User: The target is a MerR family transcriptional regulator from Gammaproteobacteria.

Target sequence: MKIKQHERVTGILLDEESELSLSELCRACGVPAERIIALVEEGVIEPRHRQPQWRFSGICVRRVRRAYTLERDLGINLAGAALAIELLEEIERLQAHLARVEQRRKR

Starting nanobody, numbered sequentially: EVQLVESGGGLVQPGRSLTLSCAASGSTLRGRIAGWYRQAPGKQRELVAAILYALTNYADSVKGRFTISRDNAKNSIYLQMNSLRPEDTALYYCARNKDLDSDDAYWGQGTQVTVSS

Structure prediction before any mutation:
Amino acid sequence: MKIKQHERVTGILLDEESELSLSELCRACGVPAERIIALVEEGVIEPRHRQPQWRFSGICVRRVRRAYTLERDLGINLAGAALAIELLEEIERLQAHLARVEQRRKR
Amino acid sequence: EVQLVESGGGLVQPGRSLTLSCAASGSTLRGRIAGWYRQAPGKQRELVAAILYALTNYADSVKGRFTISRDNAKNSIYLQMNSLRPEDTALYYCARNKDLDSDDAYWGQGTQVTVSS
């Protein structure tokens, strides 16, 4: 229930249109700016624009959290986490595509 | 709902072995971080072992003695505990993260392991 009430405020509505400043991303993820900078350097997340004022898609929140979980629980380094996150997202994309193909062939 | 049920705990002598099992229902363990945690009286709960696909991680205190494994067909994880020591005495919990992007987890009720002469 509460998540639905916050969707418009947070820009959760799925999009690259959601933008977070560095400080907003830090607050959303509960991490210091040094952590976000390290994640950018390792390619886990990428600022949306080339301007020196970093802006991040709201999608980056998920990546930051996944990197933390992978490091904490599996002890892998950030380079490994970056690769794992890319592969996991590709798996999710393929699974969604397969589900759409299966739905169209139903009956 | 996701449910985790541990089994295999007991009283064993030092130097012996024990196998813990955790069966999951309601959702797959595959593609999620699953693992074993333990809590001794008066201490904080600590990670013992975790698994995601082929990746495993162990607490330093159990490396070389404990082995985590997963059987996807049975939707279960196991902890093979060899060369048990009195300091391994604890309540052992199975856990699975809710999602790879979440700090939240599903937890079992725990199974007691006591290593004593």

Reply: Every structure and change in binding described here is a prediction, with no measurement behind it.

User: What does the binder mutation D103Y do in the first round?

Reply: D103Y gives a predicted gain and is carried forward. In CDR3, D103 forms a salt bridge with target R72. Y103 instead lies against target C29, R65 and Y68 and hydrogen-bonds to the C29 backbone. A broad ring with a polar tip seems to suit this patch better than a small acid.

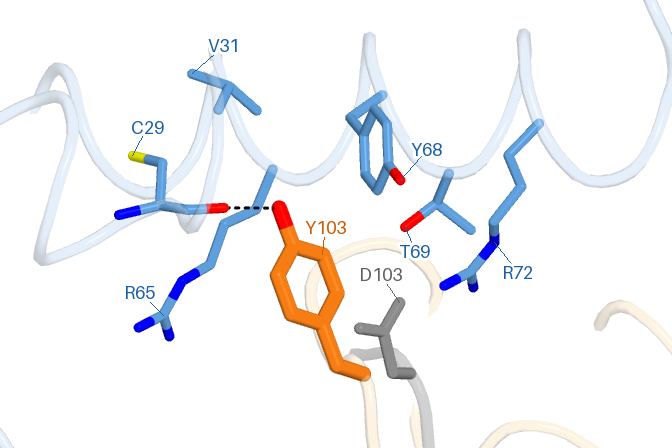
D103Y is shown with the old side chain gray, the new one orange, and target residues, including C29, R65, Y68 and R72, blue. These views use one predicted model apiece and draw its polar contacts as dashes; the text goes by what most predictions agree on, which may be fewer bonds.

User: What about Y103F?

Reply: Y103F is a poorer predicted binder than the best design so far. The ring still meets target R65 and Y68, but both the hydrogen bond and the packing with C29 disappear, suggesting that the hydroxyl matters. Elsewhere, binder L55 loses touch with target I76.

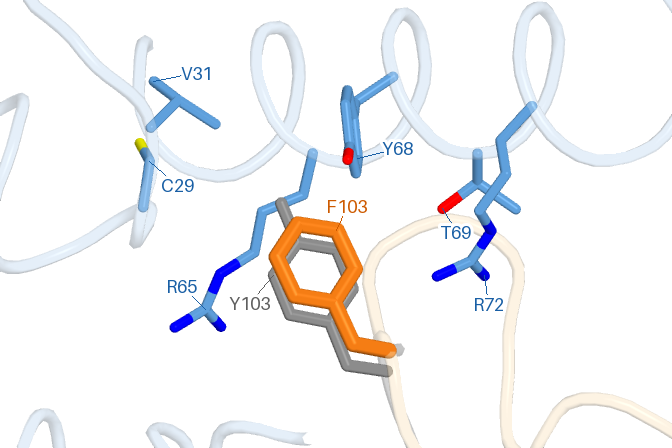
Y103F is shown with target C29, R65 and Y68.

User: And Y103R?

Reply: Y103R brings a large predicted loss. The model cannot place the binder reliably, so there are no new contacts to compare. Arginine gives up the aromatic ring and may be repelled by target R65.

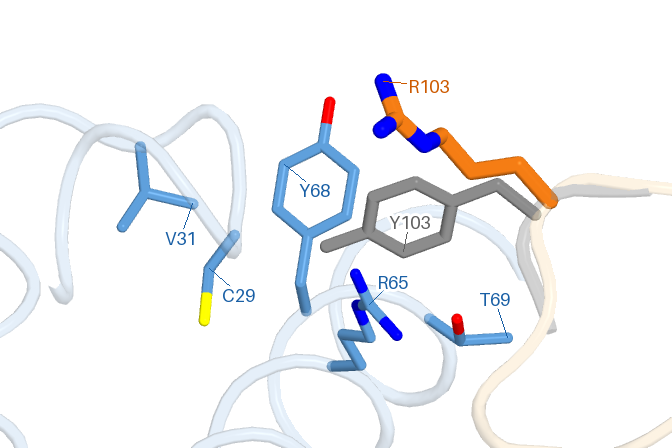
Y103R appears beside target C29, R65 and Y68.

User: How does S102Y fare, next door in CDR3?

Reply: S102Y is predicted to be damaging. Serine only grazes target T69, and tyrosine only grazes target R65. The added bulk finds no substantial contact, though that alone does not explain the loss.

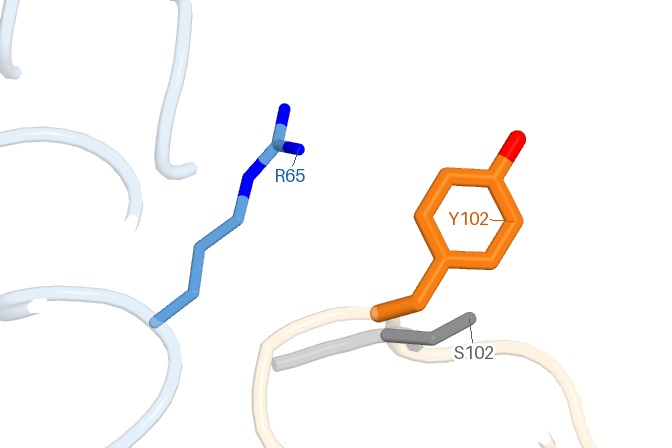
S102Y is drawn with target R65.

User: What happens with L52P in CDR2?

Reply: L52P is far less likely to bind, by the model. Leucine rests against target L74, whereas the proline variant has no dependable placement. Proline restricts the backbone and lacks an amide hydrogen, so it may distort CDR2 as well as remove a hydrophobic contact.

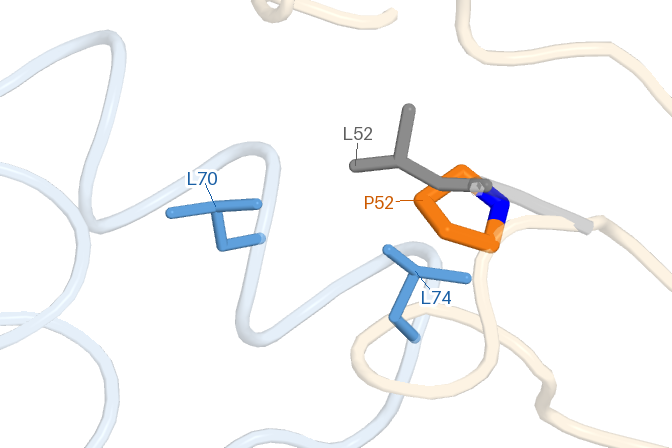
L52P is overlaid on the earlier design's pose, with target L70 and L74.

User: What does L100H + D101Y + Y103L do?

Reply: This combination is predicted to be severely damaging. Beforehand, binder L100 touches target L88, binder D101 lies against target R62 and R66 with a salt bridge to R62, and binder Y103 holds the patch around target C29. Afterwards, no trustworthy arrangement emerges. Three CDR3 contact residues change together, so this round cannot apportion the blame.

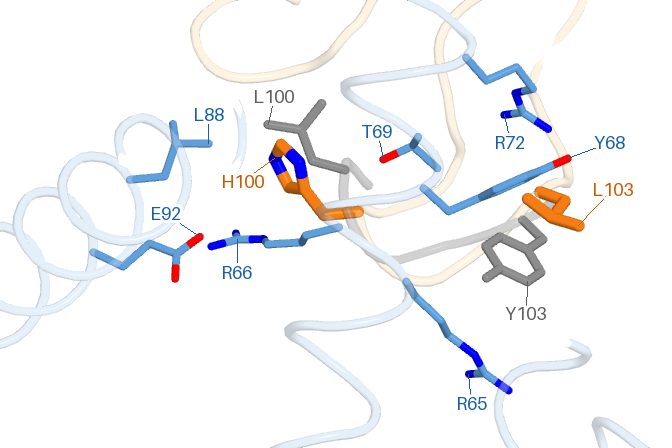
L100H + Y103L is shown with target R65, R66, Y68, L88 and E92.

User: And L55V in CDR2?

Reply: L55V is predicted to be tolerated, with essentially no change, so L55 stays. Leucine contacts target I76, while valine contacts both L74 and I76. Either hydrophobic side chain appears adequate, and the extra partner brings no evident benefit.

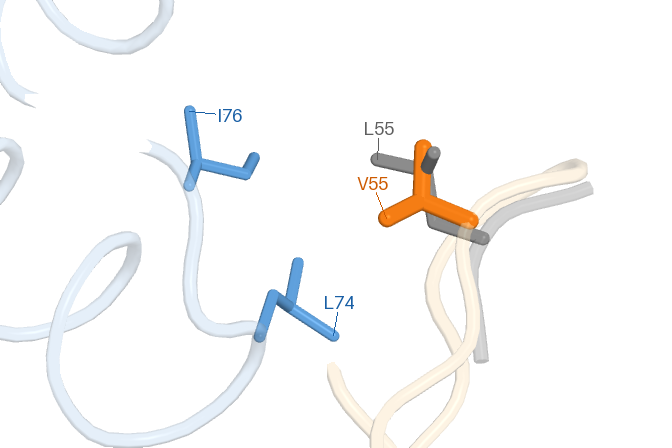
L55V appears with target L74 and I76.

User: What does L100H do alone?

Reply: L100H gives a predicted loss. It trades leucine's contact with target L88 for packing and hydrogen bonds with target R66 and E92. Binder Y103 also picks up target T69, while binder D101 stops packing against R66. The new polar bonds may not repay the cost of shedding water and giving up a hydrophobic contact.

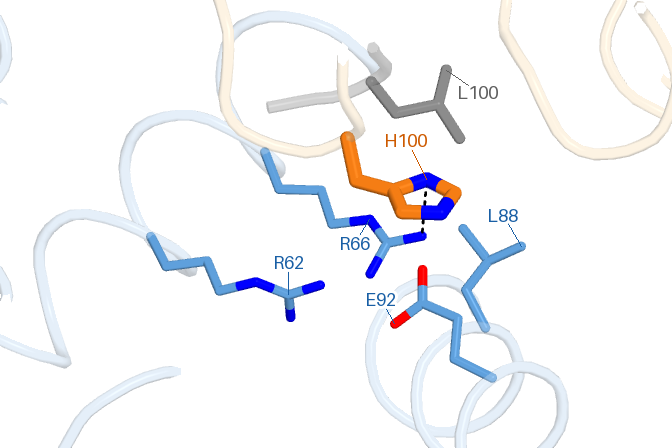
L100H is drawn with target R66, L88 and E92.

User: How about R30I + N97P + Y103G?

Reply: The result is a much poorer predicted binder. In the best design so far, R30 in CDR1 has no persistent target contact, and N97 in CDR3 just brushes target T69. The variant's position is too uncertain to read contacts from. Removing the Y103 ring is a plausible cause, but the other mutations could contribute.

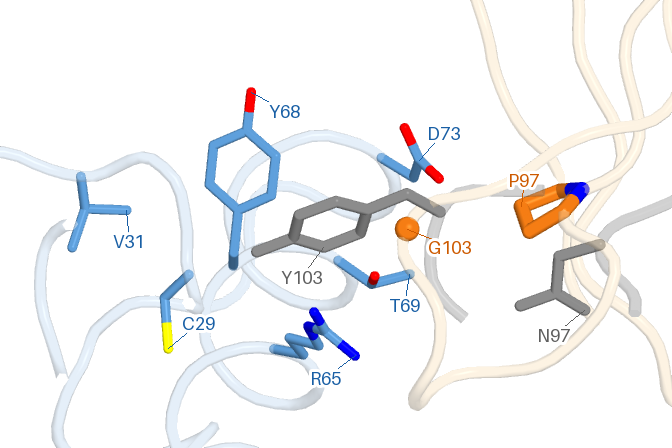
N97P + Y103G is shown with target C29, R65, Y68, T69 and D73.

User: What comes of N57V in CDR2?

Reply: N57V is less likely to bind, by the model. Asparagine sits against target D73 and L74 and hydrogen-bonds to the D73 backbone. Valine keeps only the L74 contact. Its side chain cannot hydrogen-bond, which probably accounts for the loss.

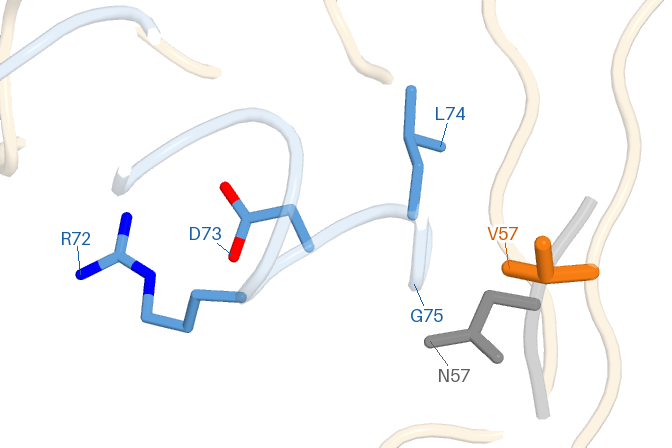
N57V appears beside target D73 and L74.

User: And I33L + L52V + D101E?

Reply: Together they are predicted to be neutral, and they are not kept. In CDR1, L33 retains isoleucine's contacts with target D73 and L74 but drops T69. V52 still meets target L74. E101 keeps the salt bridge to target R62, adds one to R66 and makes a backbone hydrogen bond with R65. Binder L47 gains target D73, and binder L100 moves from target L88 to L70. These conservative mutations may each be harmless, or their effects may cancel.

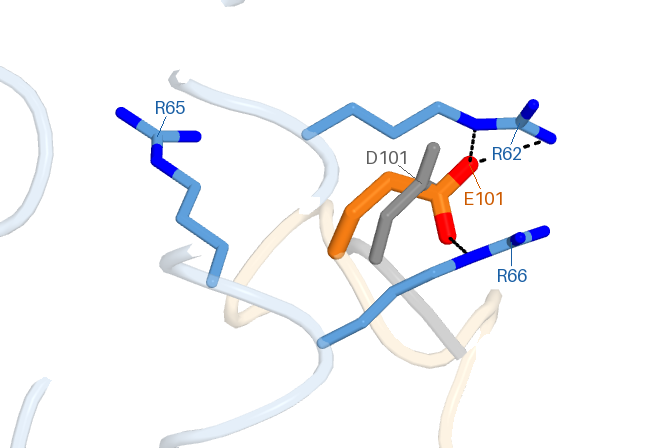
D101E is drawn with target R62, R65 and R66.

User: What about N97S + Y103P + A105Y?

Reply: This CDR3 combination is predicted to be damaging. The binder shifts on the target. S97 loses asparagine's faint contact with target T69, and P103 merely skims target T69 and R72. Y105, unlike alanine, packs against and hydrogen-bonds to target D73, and binder D101 gains a salt bridge with target R66. These additions apparently cannot replace the contacts of Y103.

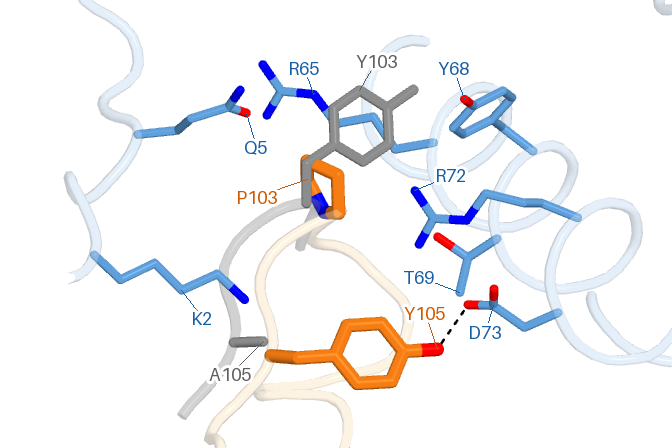
Y103P + A105Y is shown with target R65, Y68, T69, R72 and D73.

User: How does L52M fare?

Reply: L52M is predicted to be advantageous and joins D103Y in the best design so far. Methionine contacts target L74, just as leucine does. Elsewhere, binder L100 switches from target L88 to L70, and binder D101 loses its packing with target R66. The flexible side chain may fit more comfortably, but the contacts do not settle the reason.

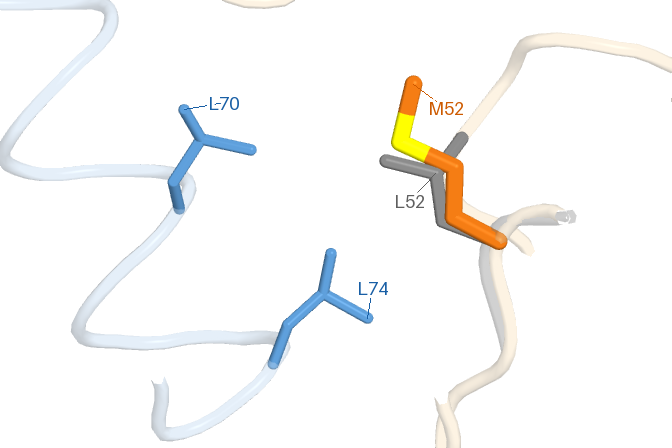
L52M appears with target L70 and L74.

User: What does Y103G do by itself?

Reply: Y103G causes a large predicted loss. The contacts with target C29, R65 and Y68 vanish, leaving glycine in glancing contact with R72. Binder D101 gains a salt bridge to target R66 without rescuing the design. This supports reading the tyrosine as an anchor, although glycine may also loosen the loop.

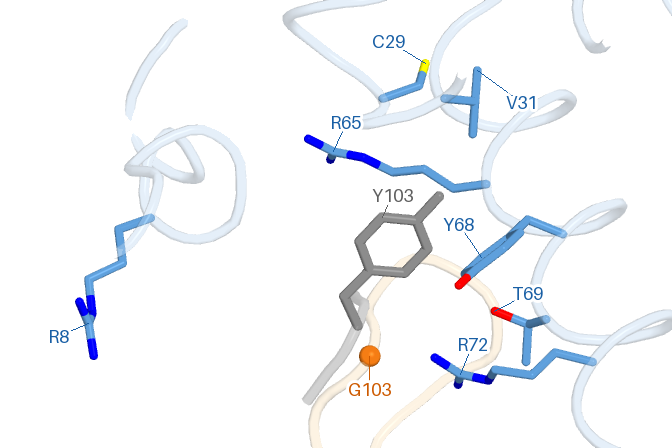
Y103G is drawn with target C29, R65, Y68 and R72.

User: And R32N + L55I + D101Q?

Reply: This is a better predicted binder, and all three mutations are carried forward. Position 32 in CDR1 has no lasting target contact before or after. Position 55 moves from target I76 to L74. Q101 gives up the salt bridge to target R62 but still lies against it, keeps the backbone hydrogen bond with R65 and adds a hydrogen bond to R66. A negative charge therefore seems dispensable here, though no single mutation can be credited.

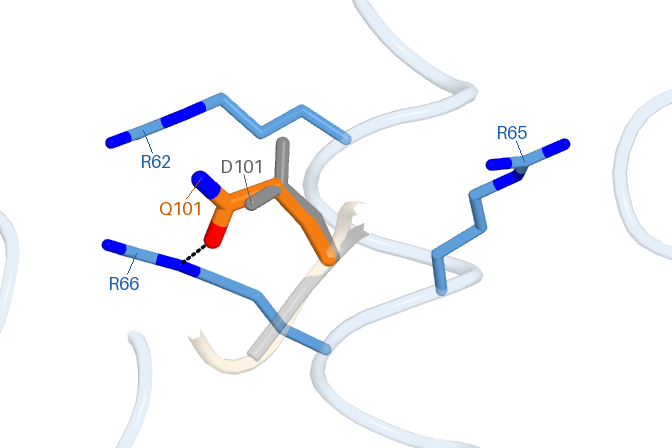
D101Q is shown with target R62, R65 and R66.

User: What happens with S102R?

Reply: By the model, S102R is much less likely to bind. Serine lightly touches target R65 in this design, while arginine finds no stable partner. Repulsion from the target's arginine-rich helix is possible, but the contacts do not explain so large a loss.

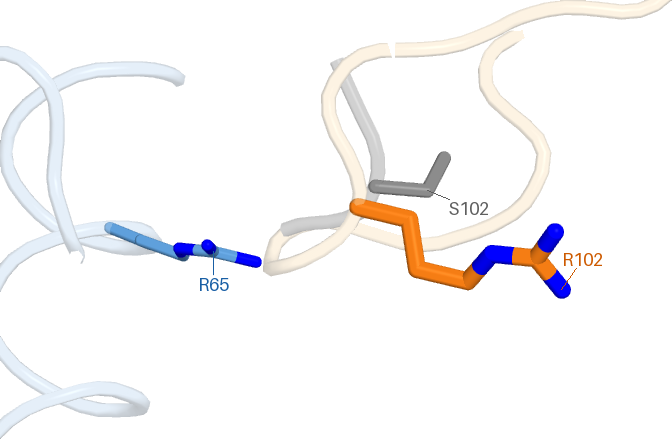
S102R appears beside target R65.

User: Which design is best overall?

Reply: The design carrying R32N + L52M + L55I + D101Q + D103Y shows a large predicted gain over the start, and its interface is modelled with confidence.

Final sequence: EVQLVESGGGLVQPGRSLTLSCAASGSTLRGNIAGWYRQAPGKQRELVAAIMYAITNYADSVKGRFTISRDNAKNSIYLQMNSLRPEDTALYYCARNKDLQSYDAYWGQGTQVTVSS

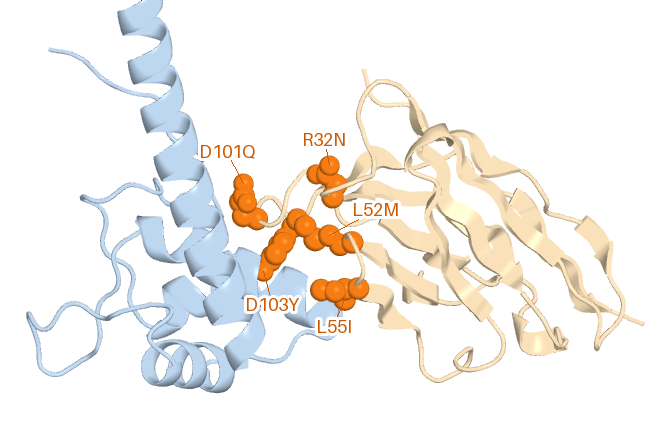
The final complex is shown with the target pale blue, the binder pale orange and the side chains that differ from the start as orange spheres.

User: What does this target want from a binder?

Reply: The predictions favor tyrosine at binder position 103, with its ring against target R65 and Y68 and a hydrogen bond to the C29 backbone. They prefer leucine to histidine at 100, where it ends up against target R66 and L70. At 101, a polar side chain suits target R62, R65 and R66, and it need not be acidic.

Around target D73 and L74, they favor hydrophobic side chains at binder positions 33, 52 and 55, with methionine preferred to leucine at 52 and some latitude at 55. Binder N57 supplies a hydrogen bond to the D73 backbone. In the final design, binder N97 and framework L47 also meet D73, though neither is tested alone.

The predictions argue against replacing Y103, placing proline at 52, swapping N57 for valine, or putting bulky tyrosine or arginine in place of the small S102.